# A Minibinder Against a SnoaL-like Protein

The binder covered a surface of strands, loops and helices on a SnoaL-like protein from Micromonosporaceae.

Target sequence: MTDQNPLTTVPFQATAEQTRELLDWFDRYDAYARDLDTAAMADMGRFPLTVTTNDSRGECVTQQWDRDTFVQSMSMAATSAAISNLRHPAFLNADLAVVVTDSTVTTDGQTLHMRYADVMAKVAGEWRFTAMIQAGWGDLLNQ

Starting minibinder, 65 residues: SSEHIEESAKMLRFLIVNQKQRIKKLEESGDEDGEEKEKELKKLEKFLKKLEQVLEEIIEREEQQ

The predicted pose of the binder on its target:
């Protein structure tokens, strides 16, 4: 009933502890983002990192980022805006998950509601971003 | 596709507002090495110009379609 995936025979069901571990990991990432600590944020990724987005024409843009590109990009887009995130993990197994985030970002009286996804994998026992899926950035990335 | 243009423009307008706030806050800080502050302001202003250029290009493309 609470599973947004329509498959009723999904073979893996994350425990509450597994879910809490991943959400706590994101809380730490969010703290680094609030502090504008792009180096610490980059340490939570696995590189090369796949970024998939689309542009104003609806065309797909896919890039592979190294660590330096990630740091530069996060530094350029850094914000001190108030951010409220709600995350919806979908575990494929104990070590691989897709996490959809509903984000509300408020700055200077303007509010932006966004939805994006991340592919998360355990690498040597630690969660890492392996892919980021964002909508609407393609015109900026192709410049 | 007007929906994709609206999505991209909304994102870009938000980033522009954010970038202007970053520039204003840095200009109003009165305590840093003037050379280091000027270097950072140039980076922020360059990115602001890039955001504005991309937004203009999207809007112009929509008007031609």
């Amino acid at each position: 009933m609470t599973d947004q995936n329509p498959l009723t025979t999904v073979p893996f069901q994350a425990t509450a502890e597994q879910t809490r571990e991943l959400l706590d990991w994101f809380d730490r990432y969010d703290a680094y983002a609030r502090d504008l600590d792009t180096a610490a944020m980059a340490d939570m990724g696995r590189f090369p990192l796949t970024v998939t987005t689309n542009d104003s024409r609806g065309e797909c843009v896919t890039q592979q980022w190294d660590r330096d590109t990630f740091v530069q990009s996060m530094s350029m887009a850094a914000t001190s805006a108030a951010i409220s995130n709600l995350r919806h993990p979908a575990f494929l197994n104990a070590d691989l998950a897709v996490v959809v985030t509903d984000s509300t970002v408020t700055t200077d009286g303007q509010t932006l509601h966004m939805r994006y996804a991340d592919v998360m994998a355990k690498v040597a026992g630690e969660w890492r971003f392996t892919a980021m899926i964002q909508a609407g950035w393609g015109d900026l990335l192709n410049q | 596709s007007s929906e994709h243009i609206e999505e991209s423009a909304k994102m870009l307008r938000f980033l522009i507002v954010n970038q202007k706030q970053r520039i204003k806050k840095l200009e109003e800080s009165g305590d840093e090495d003037g050379e280091e502050k000027e270097k950072e302001l140039k980076k922020l202003e360059k990115f602001l110009k890039k955001l504005e250029q991309v937004l203009e290009e999207i809007i112009e493309r929509e008007e031609q379609q």

The binder's first helix ran from the target's S56 loop, past W137 and the strand residues V105, T107 and L112, to the stretch from S75 to S80. Its second helix lay against target M76, D139, L140 and Q143 and returned to S56 and R57.

None of these binders was made or assayed, so all structures and outcomes are computed predictions. A script chose the substitutions, and each mutant was built on and compared with the incumbent, the best design so far.

## 1. F47Y and R61L

Our model estimated that F47Y with R61L diminished binding. The tyrosine lost phenylalanine's hold on target M76 and L140, while the leucine gave up arginine's hydrogen bond to target S56 and salt bridge with D139. Either loss could have been responsible.

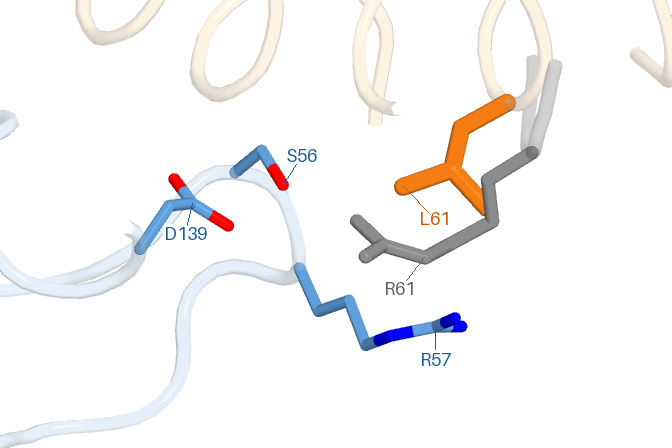
R61L beside target S56, R57 and D139, with the old side chain gray, the new one orange and target residues blue. Throughout, dashed lines are the polar contacts of just the one model drawn; a bond that most other predictions lack is treated as absent in the text.

## 2. R22L and V54I

In predicted binding, R22L with V54I left the binder on par with the incumbent. Leucine dropped the hydrogen bonds to the target backbone at S75, M76 and A78, and isoleucine shifted from target D139 to L140. Binder R61 also lost its salt bridge, so these polar contacts appeared dispensable or compensated.

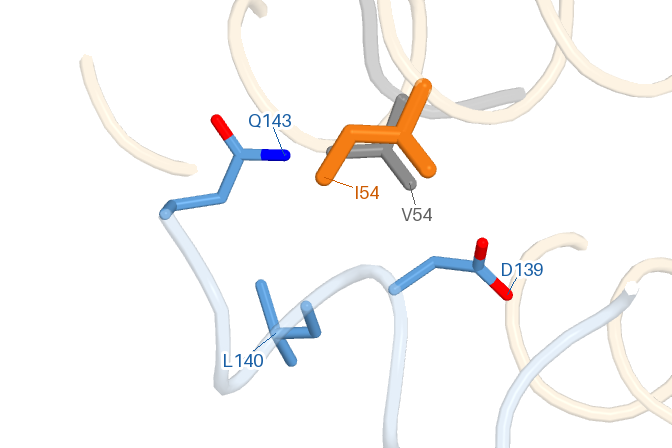
V54I beside target D139, L140 and Q143.

## 3. F14W and I58M

The computed verdict on F14W with I58M was essentially unchanged binding. Tryptophan traded target T107 for T79, and methionine, hydrophobic like isoleucine, still rested against target S56 and D139.

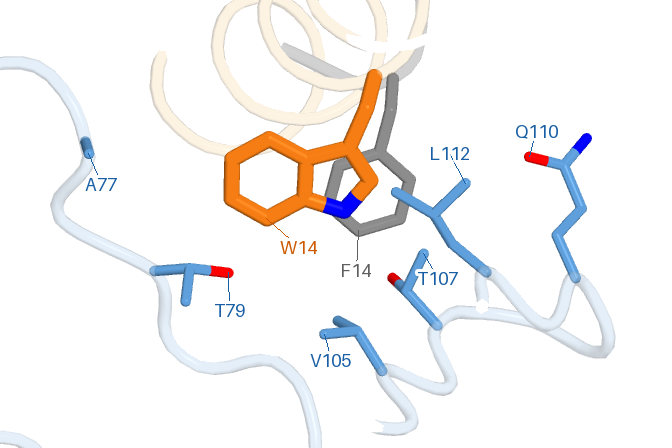
F14W with target T79, V105, T107 and L112.

## 4. V17K and K50I

The prediction marked V17K with K50I as neutral for binding. Where valine had only grazed the target, lysine lay against D108 and hydrogen-bonded to Q110, without evident benefit. Isoleucine preserved the contact with target Q143.

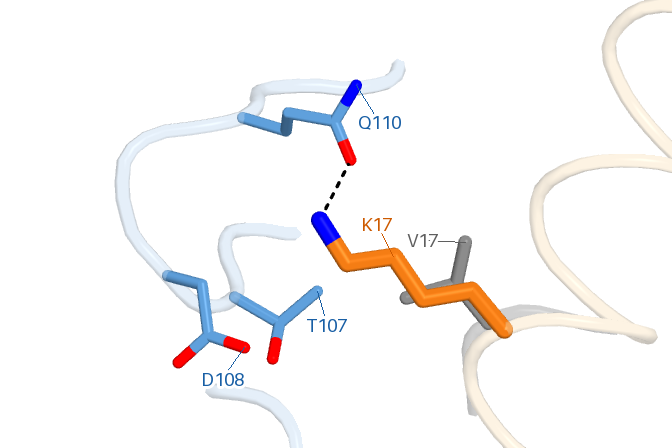
V17K near target T107, D108 and Q110.

## 5. I58R and R61Q

Swapping in I58R and R61Q was predicted to leave a far weaker binder. The new arginine took over R61's bonds to target S56 and D139, but binder V54 lost its packing against D139 and Q143. Relocating the charge apparently could not replace the original arrangement.

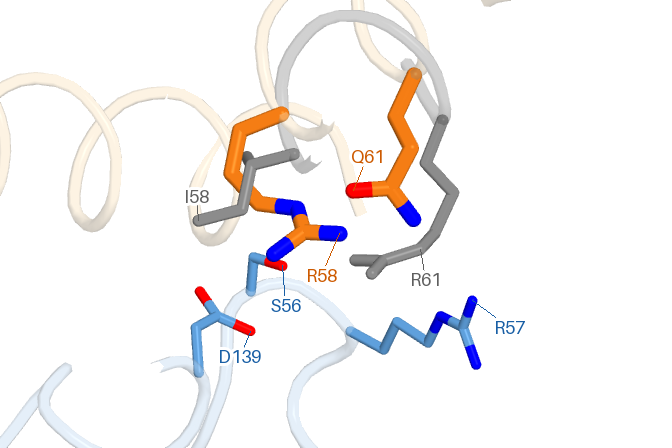
I58R and R61Q with target S56, R57 and D139.

## 6. F14W and I58Q

Our model estimated that F14W with I58Q weakened binding. Tryptophan kept phenylalanine's partners and added target T79, while glutamine hydrogen-bonded to target D139 instead of packing against it. Since F14W had been tolerated alongside I58M, the polar residue at 58 was the likelier cause.

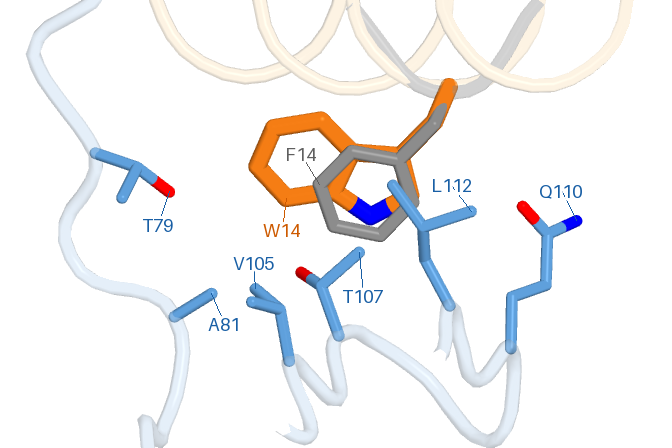
F14W among target T79, V105, T107 and L112.

## 7. L15M and R61K

In modelled binding, L15M with R61K roughly matched the incumbent. Methionine moved from target W137 to L140. Lysine kept neither the hydrogen bond to target S56 nor the salt bridge with D139, suggesting that positive charge here mattered more than those particular bonds.

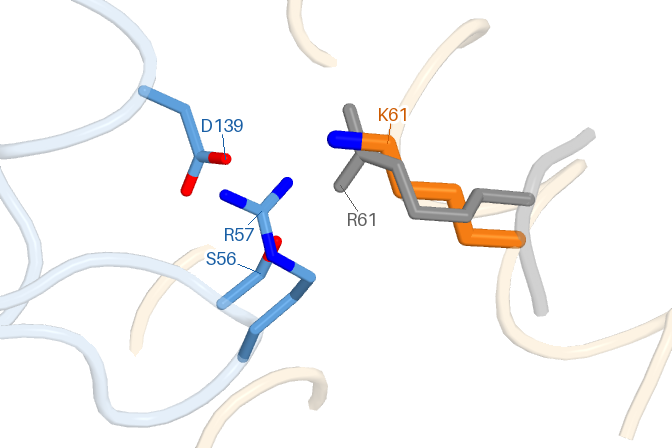
R61K near target S56, R57 and D139.

## 8. K10I and R61M

The predicted verdict on K10I with R61M was reduced binding. Isoleucine let go of target L112, and methionine retained only the packing against target R57. Unlike the tolerated lysine, methionine removed the charge at 61, a plausible source of the decline.

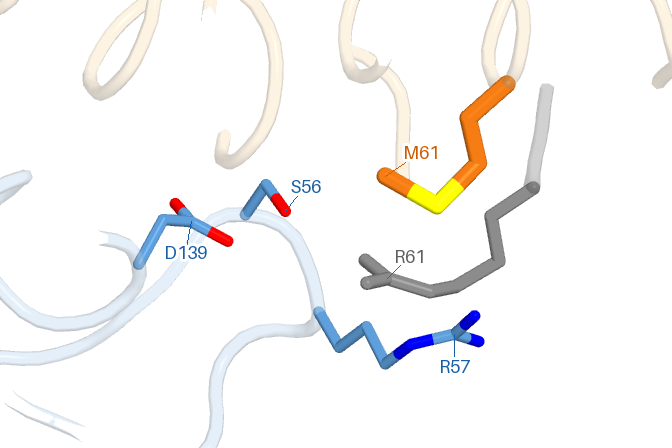
R61M with target S56, R57 and D139.

## 9. M11S and I58K

The prediction made M11S with I58K a heavy loser for binding. The mutant could not be placed reliably on the target, so its contacts were unknown. Serine presumably was too small to replace methionine against target M114 and W137, while lysine put a charge where isoleucine had packed.

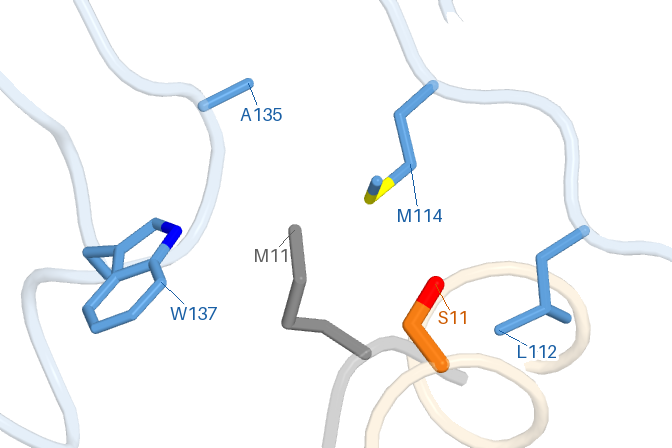
M11S and target L112, M114, A135 and W137.

## 10. F47Y and I58R

Introducing F47Y and I58R gave a much weaker predicted binder. Tyrosine held target M76 but lost L140, and arginine held target S56 but lost D139. Binder H4 and S8 also came away from S56, hinting that a long, charged residue at 58 unsettled this end of the interface.

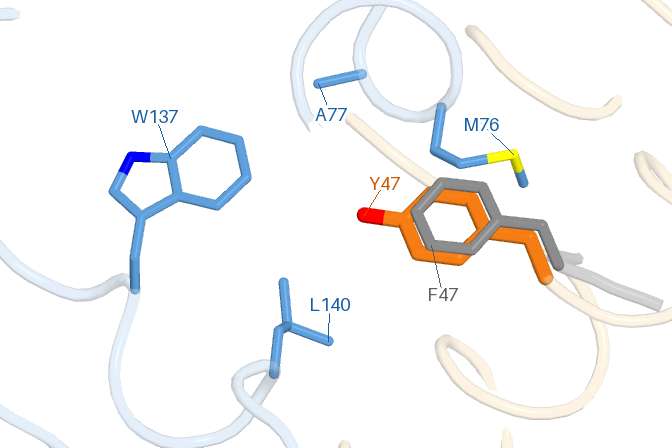
F47Y beside target M76, A77, W137 and L140.

## 11. S1A and S8H

Our model estimated that S1A with S8H hardly changed binding. Position 1 had scarcely engaged the target. Histidine reached further than serine, meeting target G136 and hydrogen-bonding to the D55 backbone, but packing lost by binder I5, K10 and F47 may have offset this.

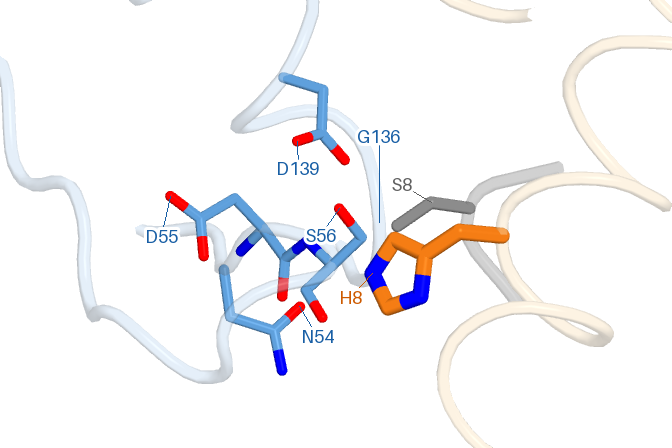
S8H with target D55, S56 and G136.

## 12. F14N and Q19V

In expected binding, F14N with Q19V was level with the incumbent, still the starting design. Asparagine kept target L112 but lost V105 and T107, and position 19 remained at the fringe of target M76. Either the aromatic ring contributed little, or new contacts from binder E7, S8 and K10 compensated.

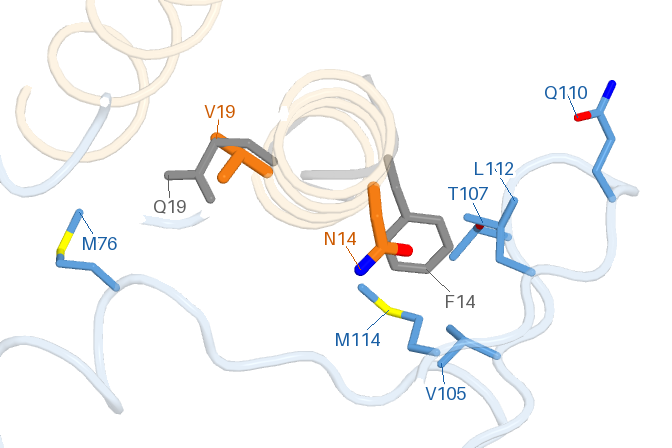
F14N and Q19V with target M76, V105, T107 and L112.

## 13. F14W and L51F

The computed verdict on F14W with L51F was improved binding, and this mutant became the incumbent. Tryptophan added target T79 and Q110, hydrogen-bonding to the latter's backbone. Phenylalanine spanned the hydrophobic side chains of target M76 and L140, where leucine had reached only L140. Because earlier pairs containing F14W had brought no gain, L51F seemed the likelier contributor, although it was never tried alone.

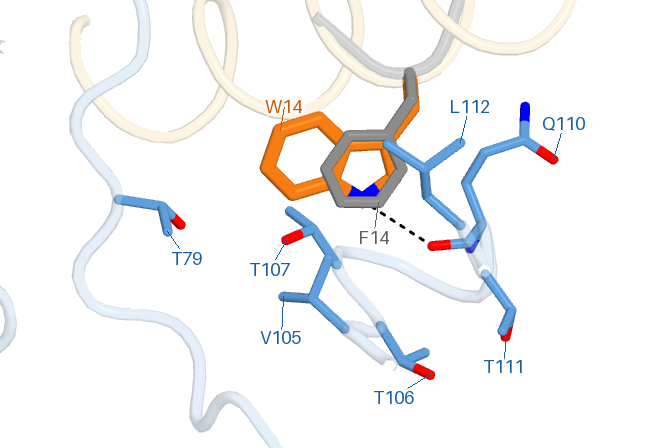
F14W among target T79, V105, T107, Q110 and L112.

## 14. M11I and F47W

The prediction made M11I with F47W a winner for binding, and both substitutions joined the incumbent. Isoleucine kept target G136 and W137 while releasing L112, and tryptophan extended position 47 from target M76 to S75. Binder E7 and S8 also gained contacts, with target A135 and S56 respectively. Broader aromatic cover or a better-seated first helix could have explained the gain.

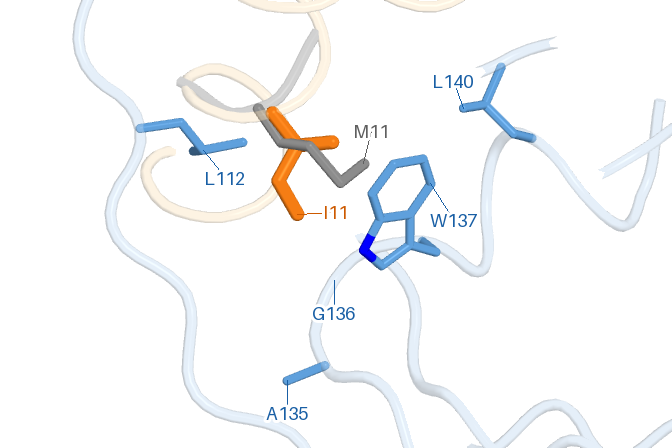
M11I beside target L112, A135, G136 and W137.

## 15. R22M and R61Q

Swapping in R22M and R61Q was expected to weaken the new incumbent's binding. Methionine lost the hydrogen bond to the target's S75 backbone and moved from A78 to T79. Glutamine still bonded to target S56 but could form no salt bridge with D139. As R22L had been tolerated, suspicion again fell on the missing charge at 61.

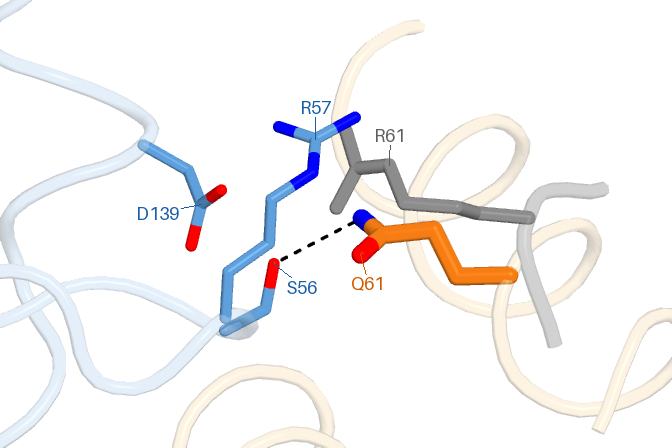
R61Q near target S56, R57 and D139.

## 16. E7Q and W14F

Our model estimated that E7Q with W14F left binding about the same. Glutamine lay against target A135 and G136, as glutamate had. Phenylalanine surrendered target T79, Q110 and a hydrogen bond to T107, further suggesting that tryptophan's extra reach counted for little.

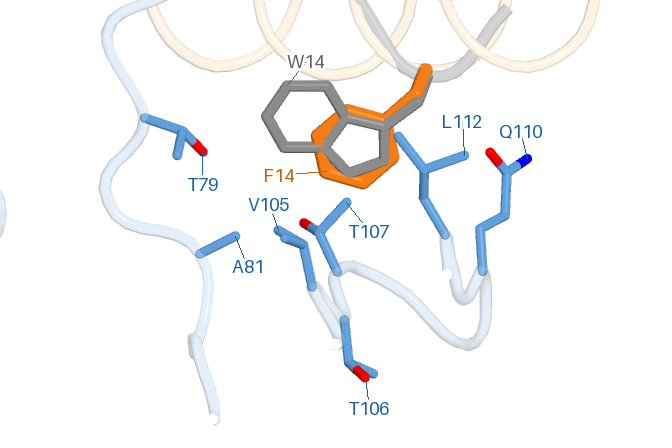
W14F with target T79, V105, T107, Q110 and L112.

## 17. S8A and F51K

In predicted binding, S8A with F51K was inferior to the incumbent. Alanine lacked the hydroxyl that had bonded to the target backbone at S56 and G136. Lysine hydrogen-bonded to the backbone of target M76 but abandoned L140, as did binder L12. Uncovering that hydrophobic patch was probably costly, though the two effects could not be separated.

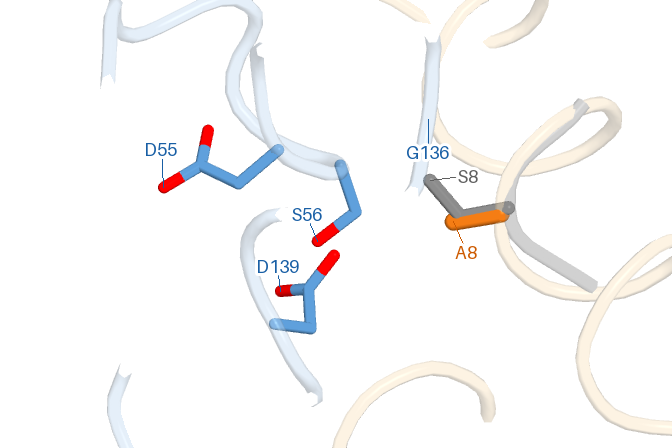
S8A beside target D55, S56, G136 and D139.

## 18. K10Q and K50L

The modelled verdict on K10Q with K50L was no appreciable change in binding. Position 10 still only brushed target L112. Leucine kept target Q143 and added L140, but the extra packing did not displace the incumbent.

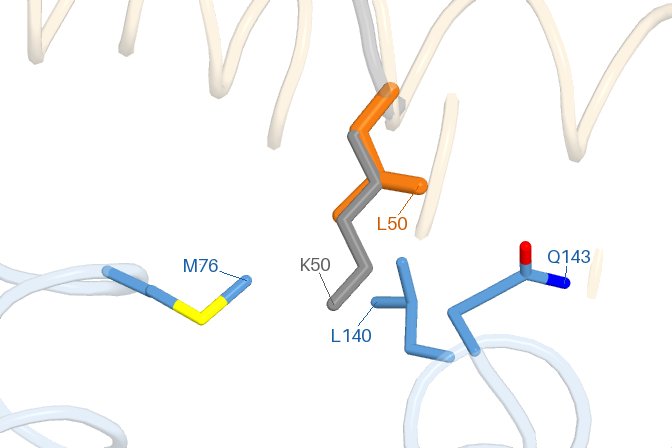
K50L near target M76, L140 and Q143.

## What the target wanted

The best design was mutant 14, which carried M11I, F14W, F47W and L51F. It had a confidently modelled interface and was predicted to bind far better than the starting design.

Final sequence: SSEHIEESAKILRWLIVNQKQRIKKLEESGDEDGEEKEKELKKLEKWLKKFEQVLEEIIEREEQQ

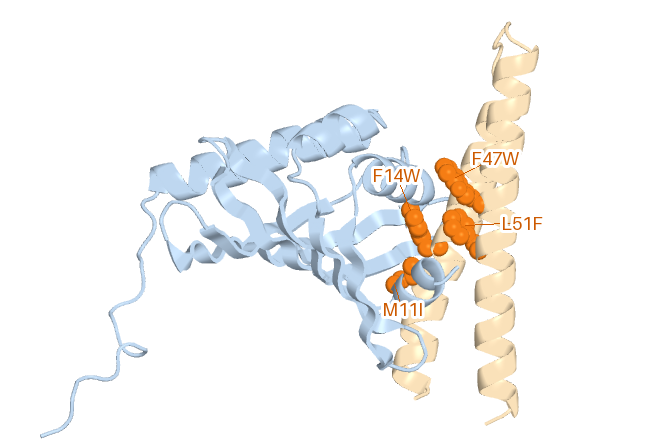
The final complex, with the target pale blue, the binder pale orange and the side chains that differ from the start as orange spheres.

The predictions favored aromatic side chains at binder positions 47 and 51, covering target S75, M76 and L140, together with a hydrophobic residue at 11 against target W137. Near target S56 and D139, they favored a nonpolar residue at 58 and a positive one at 61. Position 14 made broad contact yet tolerated tryptophan, phenylalanine or asparagine, and position 50 accepted lysine or an aliphatic residue. Because substitutions came in pairs, these assignments remained inferences.

The predictions argued against polar or charged residues at 58 and neutral ones at 61. Tyrosine at 47, serine at 11 and lysine at 51 also appeared only in poorer mutants. New hydrogen bonds were an unreliable guide, and both predicted gains came with wider aromatic packing around target M76.